The target is a DUF2605 domain-containing protein from Cyanophyceae.

Target sequence: MVPAEIPNDPELLKTILAPLLDDFSYWFERSLSALKKEQLSFMSPQEQETFMERIQQAQAEVNATKSLFNATGGHAGIEMKVLMPWHQLVRECWGVAQKNRQSKTS

Starting nanobody (VHH), numbered sequentially along the chain: EVQLVESGGGLVQPGGSLTLSCAASGSNFGFYGMAWYRQAPGKKRELVAGITNFGRTGYMDSVKGRFTISRDNAKNSVYLQMNSLRAEDTAVYYCAAVDWEDLSKIYWGQGTLVTVSS

Structure prediction before any mutation:
Amino acid sequence: MVPAEIPNDPELLKTILAPLLDDFSYWFERSLSALKKEQLSFMSPQEQETFMERIQQAQAEVNATKSLFNATGGHAGIEMKVLMPWHQLVRECWGVAQKNRQSKTS
Amino acid sequence: EVQLVESGGGLVQPGGSLTLSCAASGSNFGFYGMAWYRQAPGKKRELVAGITNFGRTGYMDSVKGRFTISRDNAKNSVYLQMNSLRAEDTAVYYCAAVDWEDLSKIYWGQGTLVTVSS
């Protein structure tokens, strides 16, 4: 069965994609807050600063996209090209957080 | 690719409640946005509710306050709790999955019938 295409479904975009943008903002902000409080044992200060700058840049991109999406009533499309790097960065943030928890046990 | 199987549909009186379940098989369930759609006889299939792969939810106005979508990524499952059911909620309900790597594709389940009748 061929999947239906929904890139032009504004109800789906408002109902699922807009909350996804809020999720990106949430996880990037949470990650930055944690990184500001602690120097990770498995990163140099330089490596951690660079990682934080990547997260800050992604957060700014997400916020700009949210503003445009809201201002156009959900009619401005979100290119697939931007969604995947943001997903990947959230996964990196989760991996870093997990590794940090593991480095503190035993 | 994901396969979706809905369950939980049935006959219920107006004002009643039902819980729909959607079991997903395949890899990477945590990367899918999930939605429930419904299709009443003679009408177009319409969106009901959605939930992101991170758990944030959205609802169409016609069901806000009555329906709750949720997911359990450990069980590869999505749920739709339907309360205060009305005759106009009668429809075949479909689970749908959105792959953020390929936004042009929606994967559909086979549907489960909900009938609200006195």
């Amino acid at each position: 069965m061929v999947p239906a295409e929904i890139p032009n479904d504004p109800e789906l975009l408002k109902t699922i994609l807009a909350p996804l943008l809020d999720d990106f903002s949430y996880w990037f902000e949470r990650s930055l807050s944690a990184l500001k409080k602690e120097q990770l044992s498995f990163m140099s200060p330089q490596e951690q600063e660079t990682f934080m700058e990547r997260i800050q840049q992604a957060q700014a991109e997400v916020n700009a996209t949210k503003s445009l999406f809201n201002a156009t009533g959900g009619h401005a499309g979100i290119e697939m090209k931007v969604l995947m790097p943001w997903h990947q960065l959230v996964r990196e943030c989760w991996g870093v957080a997990q590794k940090n928890r593991q480095s503190k046990t035993s | 690719e994901v396969q979706l199987v809905e369950s939980g549909g049935g006959l219920v009186q107006p004002g009643g409640s039902l819980t729909l379940s959607c079991a997903a098989s395949g890899s990477n369930f945590g990367f899918y946005g999930m939605a429930w759609y419904r299709q009443a006889p003679g009408k177009k299939r319409e969106l009901v509710a959605g939930i992101t792969n991170f758990g944030r939810t959205g609802y169409m106005d016609s069901v806000k306050g009555r329906f709750t979508i949720s997911r359990d990524n450990a069980k590869n499952s999505v749920y739709l709790q339907m309360n205060s059911l009305r005759a106009e909620d009668t429809a075949v309900y479909y689970c749908a999955a959105v792959d953020w790597e390929d936004l042009s594709k929606i994967y559909w389940g086979q549907g489960t019938l909900v009938t609200v009748s006195s």

All structures and binding effects here are model predictions, so experiments could tell a different story.

## Trial 1: T52H, W100I

With T52H in CDR2 and W100I in CDR3, the predicted effect is strongly negative. In the starting binder, T52 rests against target P19 and L20 and hydrogen-bonds to D23, while W100 covers target I16, L17, L20, L83 and H87. The mutant has no reliable pose, so crowding by histidine and lost hydrophobic coverage are only possible explanations. The starting design remains the parent sequence.

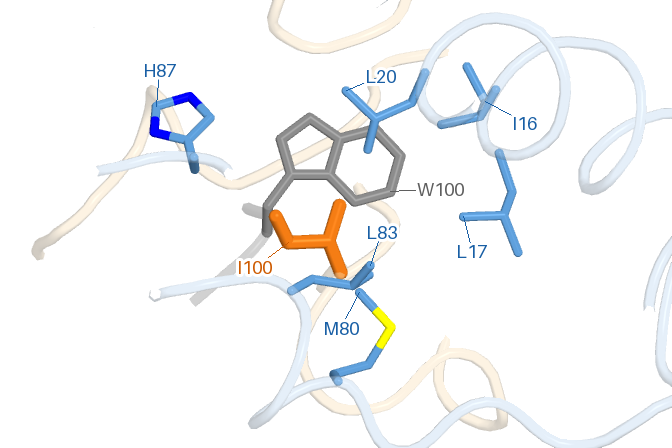
W100I beside target I16, L17, L20, L83 and H87, with the old side chain in gray, the new one in orange and target residues in blue. Only one of the repeated predictions is pictured each time, with dashes for its possible hydrogen bonds; the text counts only contacts that most of the models share.

## Trial 2: T52Y, E101M

Pairing T52Y with E101M has a strongly negative predicted effect. Binder E101 originally touches target M84, and the mutant cannot be placed with confidence. Methionine seems a reasonable neighbor for M84, so I suspect that tyrosine is too large for threonine's spot beside target D23, though neither mutation is tested alone.

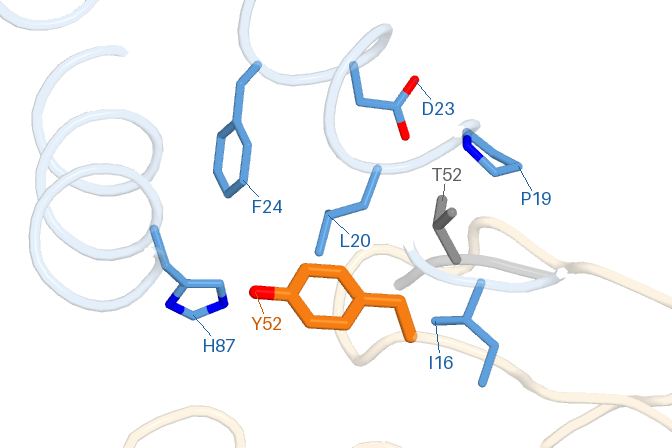
T52Y with target I16, P19, L20 and D23.

## Trial 3: N53W, W100Q

For N53W plus W100Q, the predicted effect is negative. Binder N53 only grazes target L20 and H87, whereas W100 lies across a largely hydrophobic patch. A polar glutamine would probably cover that patch poorly, but there is no dependable mutant structure to check.

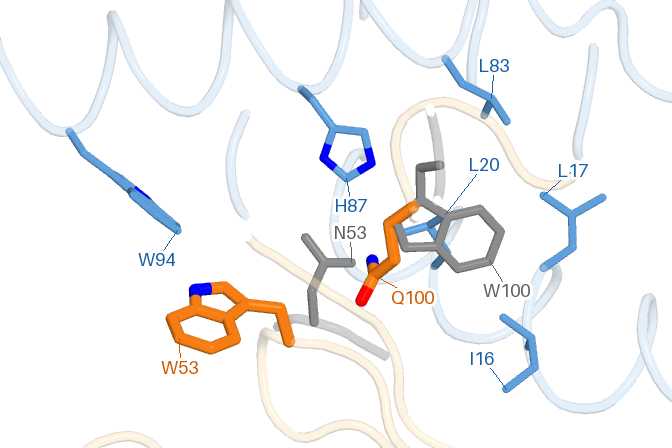
W100Q and N53W near target I16, L20, L83, H87 and W94.

## Trial 4: N53S, W100R, E101D, S104T

Together, N53S, W100R, E101D and S104T give a negative predicted effect. The binder gives up its tryptophan ring at 100, shortens the side chain that reaches target M84, and adds a branch beside target E5. The resulting binding mode is uncertain, and no single mutation can be blamed.

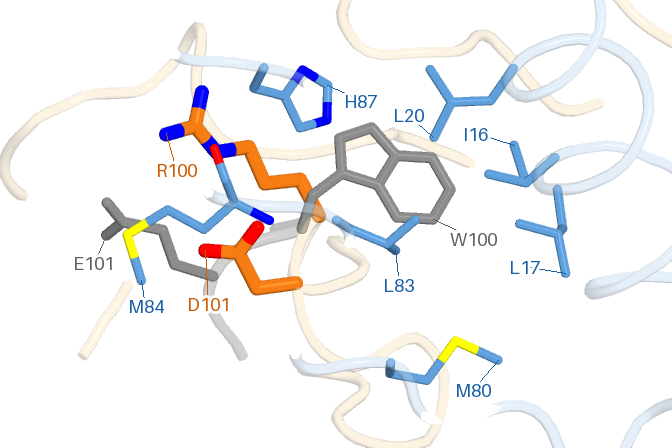
W100R and E101D with target I16, L20, L83, M84 and H87.

## Trial 5: T52G, S104R

The predicted effect of T52G with S104R is negative. Glycine has neither the hydroxyl that bonds to target D23 nor the carbon atoms that meet P19 and L20. Arginine could in principle pair with target E5, but no trustworthy pose supports that. Both larger and smaller replacements for binder T52 have now fared badly, always alongside another mutation.

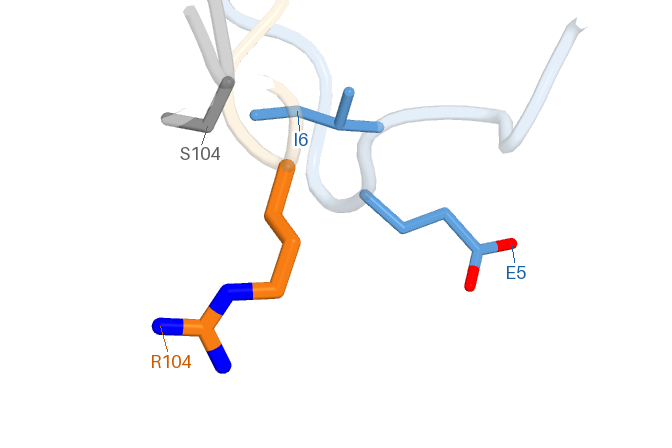
S104R next to target E5 and I6.

## Trial 6: R56S

On its own, R56S in CDR2 has a positive predicted effect. The arginine lies along target P19, D22 and D23 and forms a salt bridge with D23, while serine simply hydrogen-bonds to D23. A short hydroxyl may satisfy that carboxylate without the cost of holding a long, flexible side chain still. R56S joins the parent sequence.

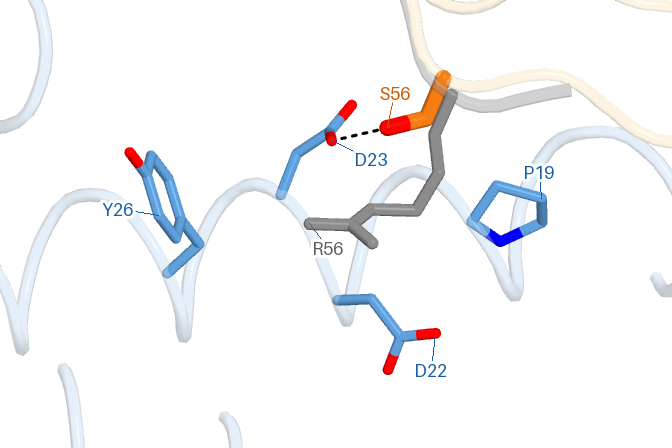
R56S with target P19, D22, D23 and Y26.

## Trial 7: W100R

W100R alone produces a negative predicted effect. Tryptophan contacts target I16, L20 and H87 in the parent sequence, and arginine keeps only H87. Binder L103 picks up target I16 and L17, but apparently too little to replace the ring. This suggests that the patch needs substantial hydrophobic cover.

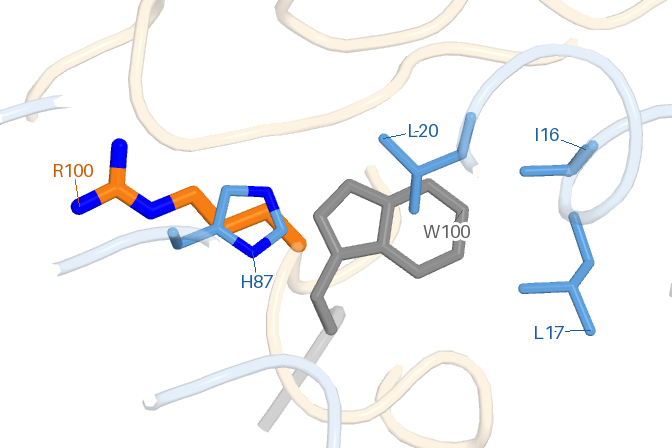
W100R beside target I16, L17, L20 and H87.

## Trial 8: A35S, S104D

Combining A35S in CDR1 with S104D in CDR3 makes the predicted effect negative. Binder position 35 skims target I16 before and after, and position 104 stays in marginal contact with the target's N-terminal stretch. The contacts explain little here, although aspartate near target E5 could be electrostatically unfavorable.

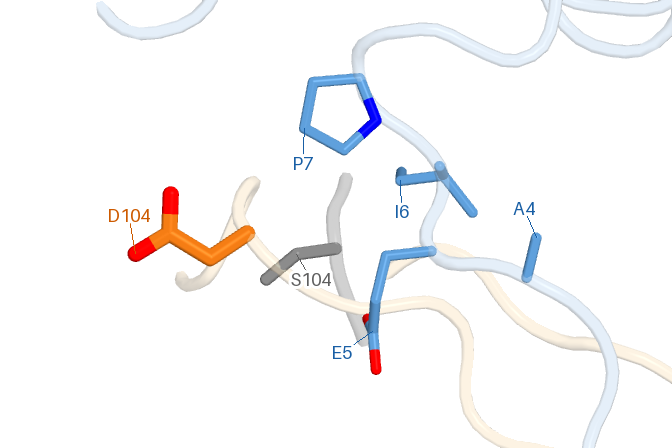
S104D near target A4, E5, I6 and P7.

## Trial 9: G33I, N53P, W100R, S104T

When G33I, N53P, W100R and S104T go in together, the predicted effect is strongly negative. Binder I33 gains contact with target I16, but proline removes the hydrogen bond that N53 makes to target H87 in the parent sequence. Binder R100 loses target I16 and L20 and sits near the similarly charged R91, while T104 makes no lasting contact.

The framework also loosens: binder Y37 loses its hydrogen bond to target D9, and binder L47 and M60 leave target E11. The losses are too widespread to assign to one mutation.

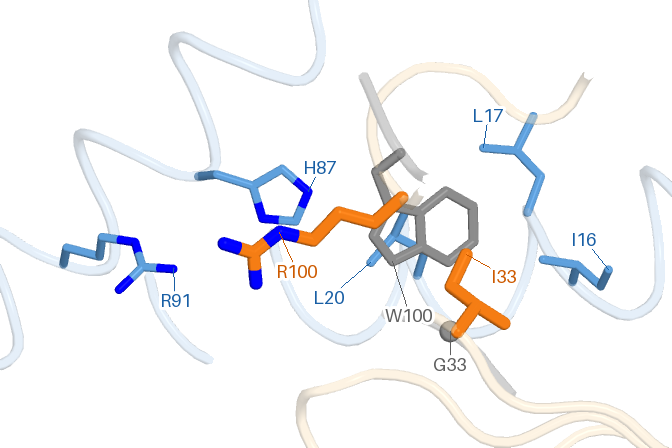
W100R and G33I with target I16, L20, H87 and R91.

## Trial 10: D102H

For D102H, the predicted effect is essentially neutral. Neither side chain at this CDR3 position holds a contact with the target. Binder S104 and I106 gain contacts with target I6 and P7, respectively, without evident benefit, and the mutation is not kept.

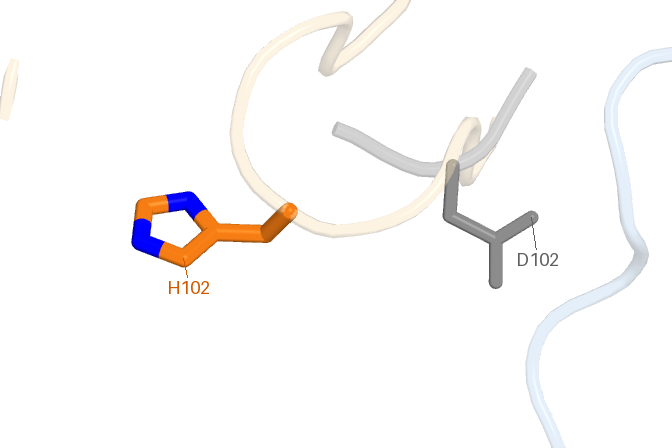
D102H, with the old binder overlaid on the new pose and no target residue close enough to draw.

## Trial 11: M34I, S56G, G58A, D102H

The set M34I, S56G, G58A and D102H has a negative predicted effect. Binder G56 still hydrogen-bonds to target D23, now through the backbone, and A58 settles against target T15. Little changes at binder positions 34 and 102. Elsewhere, binder V98 gains target L12, but F54 loses target W27 and M60 loses target E11. Relocating a glycine within CDR2 may shift how the loop sits.

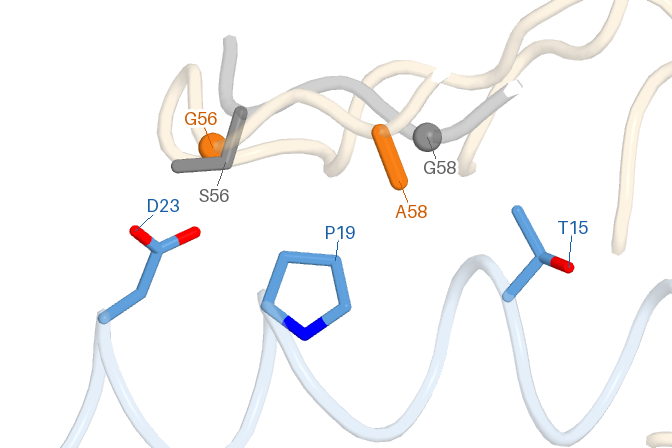
S56G and G58A beside target T15, P19 and D23.

## Trial 12: F31E, F54L, W100Q, L103N

With F31E, F54L, W100Q and L103N, the predicted effect is strongly negative. In the parent sequence, binder F54 nestles among target L20, D23, F24, W27, H87, V90 and W94, while F31 meets target R91 and L103 meets target M80. No convincing pose emerges for the mutant. Stripping out aromatic rings while adding polar groups probably removes too much hydrophobic surface.

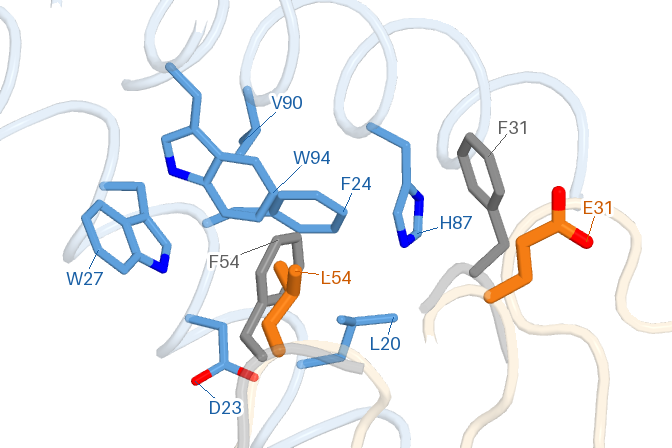
F54L and F31E with target L20, F24, W27, H87, V90 and W94.

## Trial 13: M34T, T52D, G58I, S104V

Introducing M34T, T52D, G58I and S104V leads to a strongly negative predicted effect. Of the binder residues replaced, only T52 is firmly engaged, and aspartate there would put a negative charge beside target D23. Isoleucine at 58 might also crowd target T15. Both ideas are inferences, since the mutant's placement is unresolved.

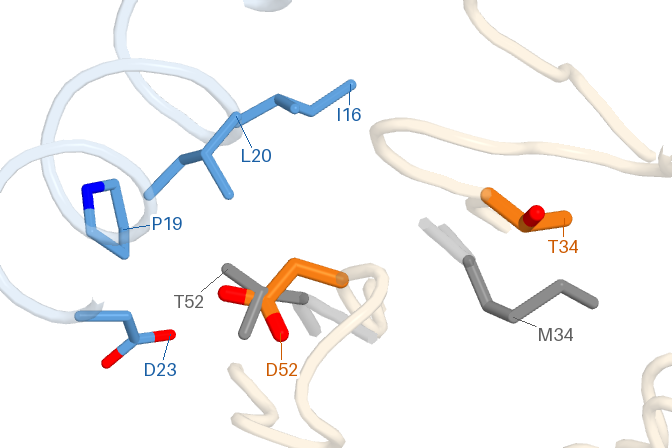
T52D and M34T near target I16, P19, L20 and D23.

## Trial 14: V98I, W100R, E101Y, L103F

Changing CDR3 with V98I, W100R, E101Y and L103F gives a positive predicted effect. Binder F103 reaches target L12, I16, L17 and L83, where leucine met only M80. Binder Y101 keeps target M84 and adds L83 and H87, and I98 presses more closely on target I16. Binder R100 touches target H87 and makes a backbone hydrogen bond to it, though its charge lies near target R91.

The gain comes despite lost hydrogen bonds from binder Y37 to target D9 and binder N53 to target H87. Since W100R alone is unfavorable, its enlarged neighbors probably compensate by taking over the hydrophobic patch. All four mutations enter the parent sequence.

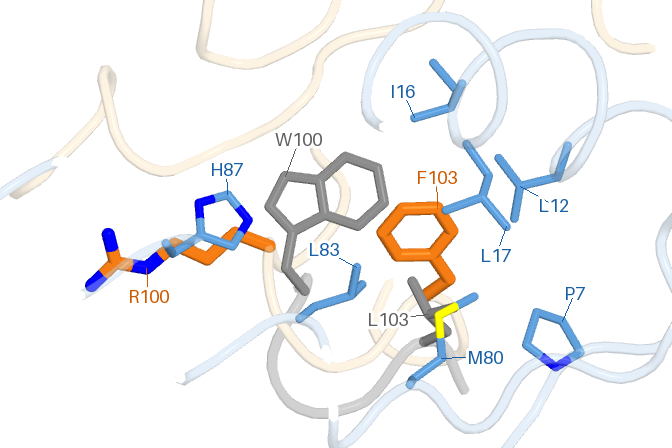
L103F and W100R with target L12, I16, L17, M80, L83 and H87.

## Trial 15: G33I, K105I

For G33I in CDR1 with K105I in CDR3, the predicted effect is strongly positive. Binder I33 only brushes target I16 and L20, where glycine had no stable contact, and position 105 stays unengaged. Elsewhere, binder Y37 leans on target D9 and regains its hydrogen bond, and T52 adds target I16.

The direct contacts seem too modest to explain the gain, so better seating of the loops may contribute. G33I also appears in the unfavorable trial 9, so it is no guarantee of improvement. Both mutations are carried forward.

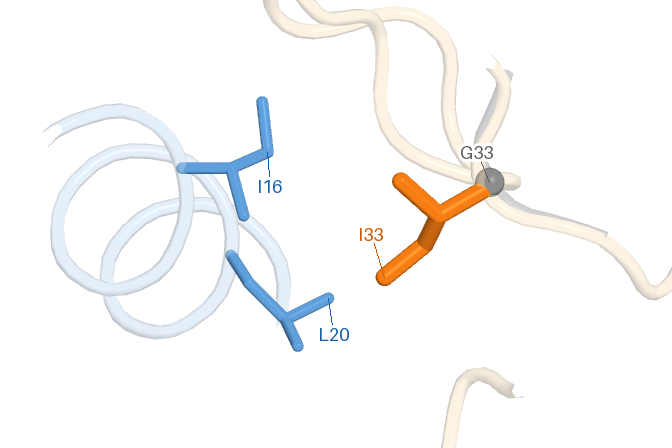
G33I beside target I16 and L20.

## Trial 16: D102N

The single mutation D102N has a negative predicted effect. The aspartate's faint contact with target M80 disappears. Binder I33 moves onto target I16, but Y37 lets go of target D9 and L47 loses target E11. The aspartate may help position CDR3 in this parent sequence, although D102H is neutral in an earlier one.

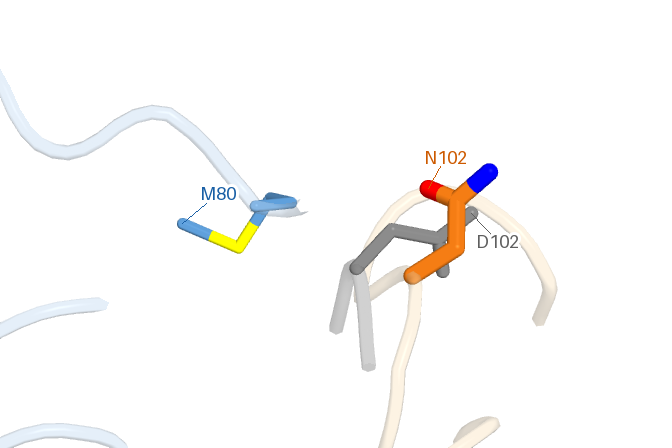
D102N near target M80.

## Trial 17: Y59I, I106T

Y59I with I106T leaves the predicted effect about neutral. Binder position 59 just grazes target T15 with either side chain, and position 106 has no persistent contact before or after. That fits peripheral roles for both, and the parent sequence stays unchanged.

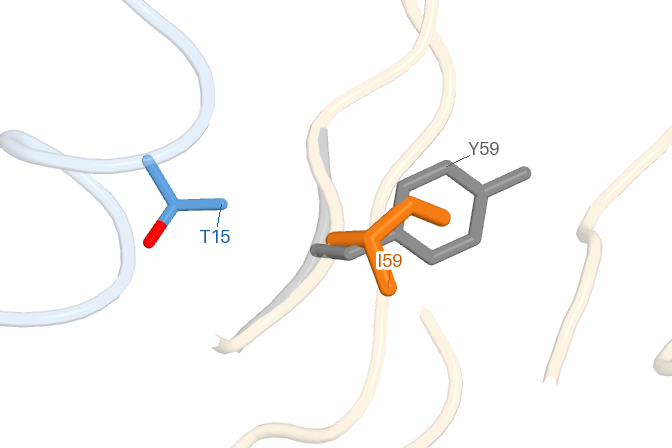
Y59I next to target T15.

## What the predictions favor

The best design comes from trial 15 and carries G33I, R56S, V98I, W100R, E101Y, L103F and K105I. Its predicted binding is far better than the starting design's, and its interface is modelled with confidence.

Final sequence: EVQLVESGGGLVQPGGSLTLSCAASGSNFGFYIMAWYRQAPGKKRELVAGITNFGSTGYMDSVKGRFTISRDNAKNSVYLQMNSLRAEDTAVYYCAAIDRYDFSIIYWGQGTLVTVSS

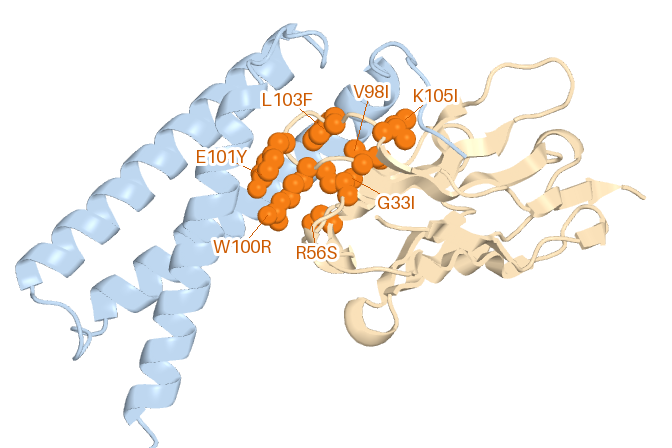
The whole final complex, with the target in pale blue, the binder in pale orange and side chains that differ from the start as orange spheres.

The predictions favor broad hydrophobic cover of the target's helices. Binder F54 supplies an aromatic ring among target L20, F24, W27, H87, V90 and W94, although it is never mutated alone. CDR3 does best with large nonpolar or aromatic side chains as a group: F103 on target L13, I16, L17, L20, M80 and L83, Y101 on target M84 and H87, and I98 on target L12. Isoleucines at binder 33 and 105 are favored as a pair, despite little direct contact.

Around target D23, the preference is for small hydroxyl side chains, supplied by binder T52 and S56. The framework completes the interface, with Y37 hydrogen-bonding to target D9, L47 against target E11, L12 and T15, and M60 against target E11.

The predictions disfavor removing binder W100 without other hydrophobic cover, and replacing D102 with asparagine in the final loop. Bulky, acidic or glycine replacements at binder 52 also look risky, as does exchanging several hydrophobic contact residues for polar ones, though that evidence comes only from combined mutations.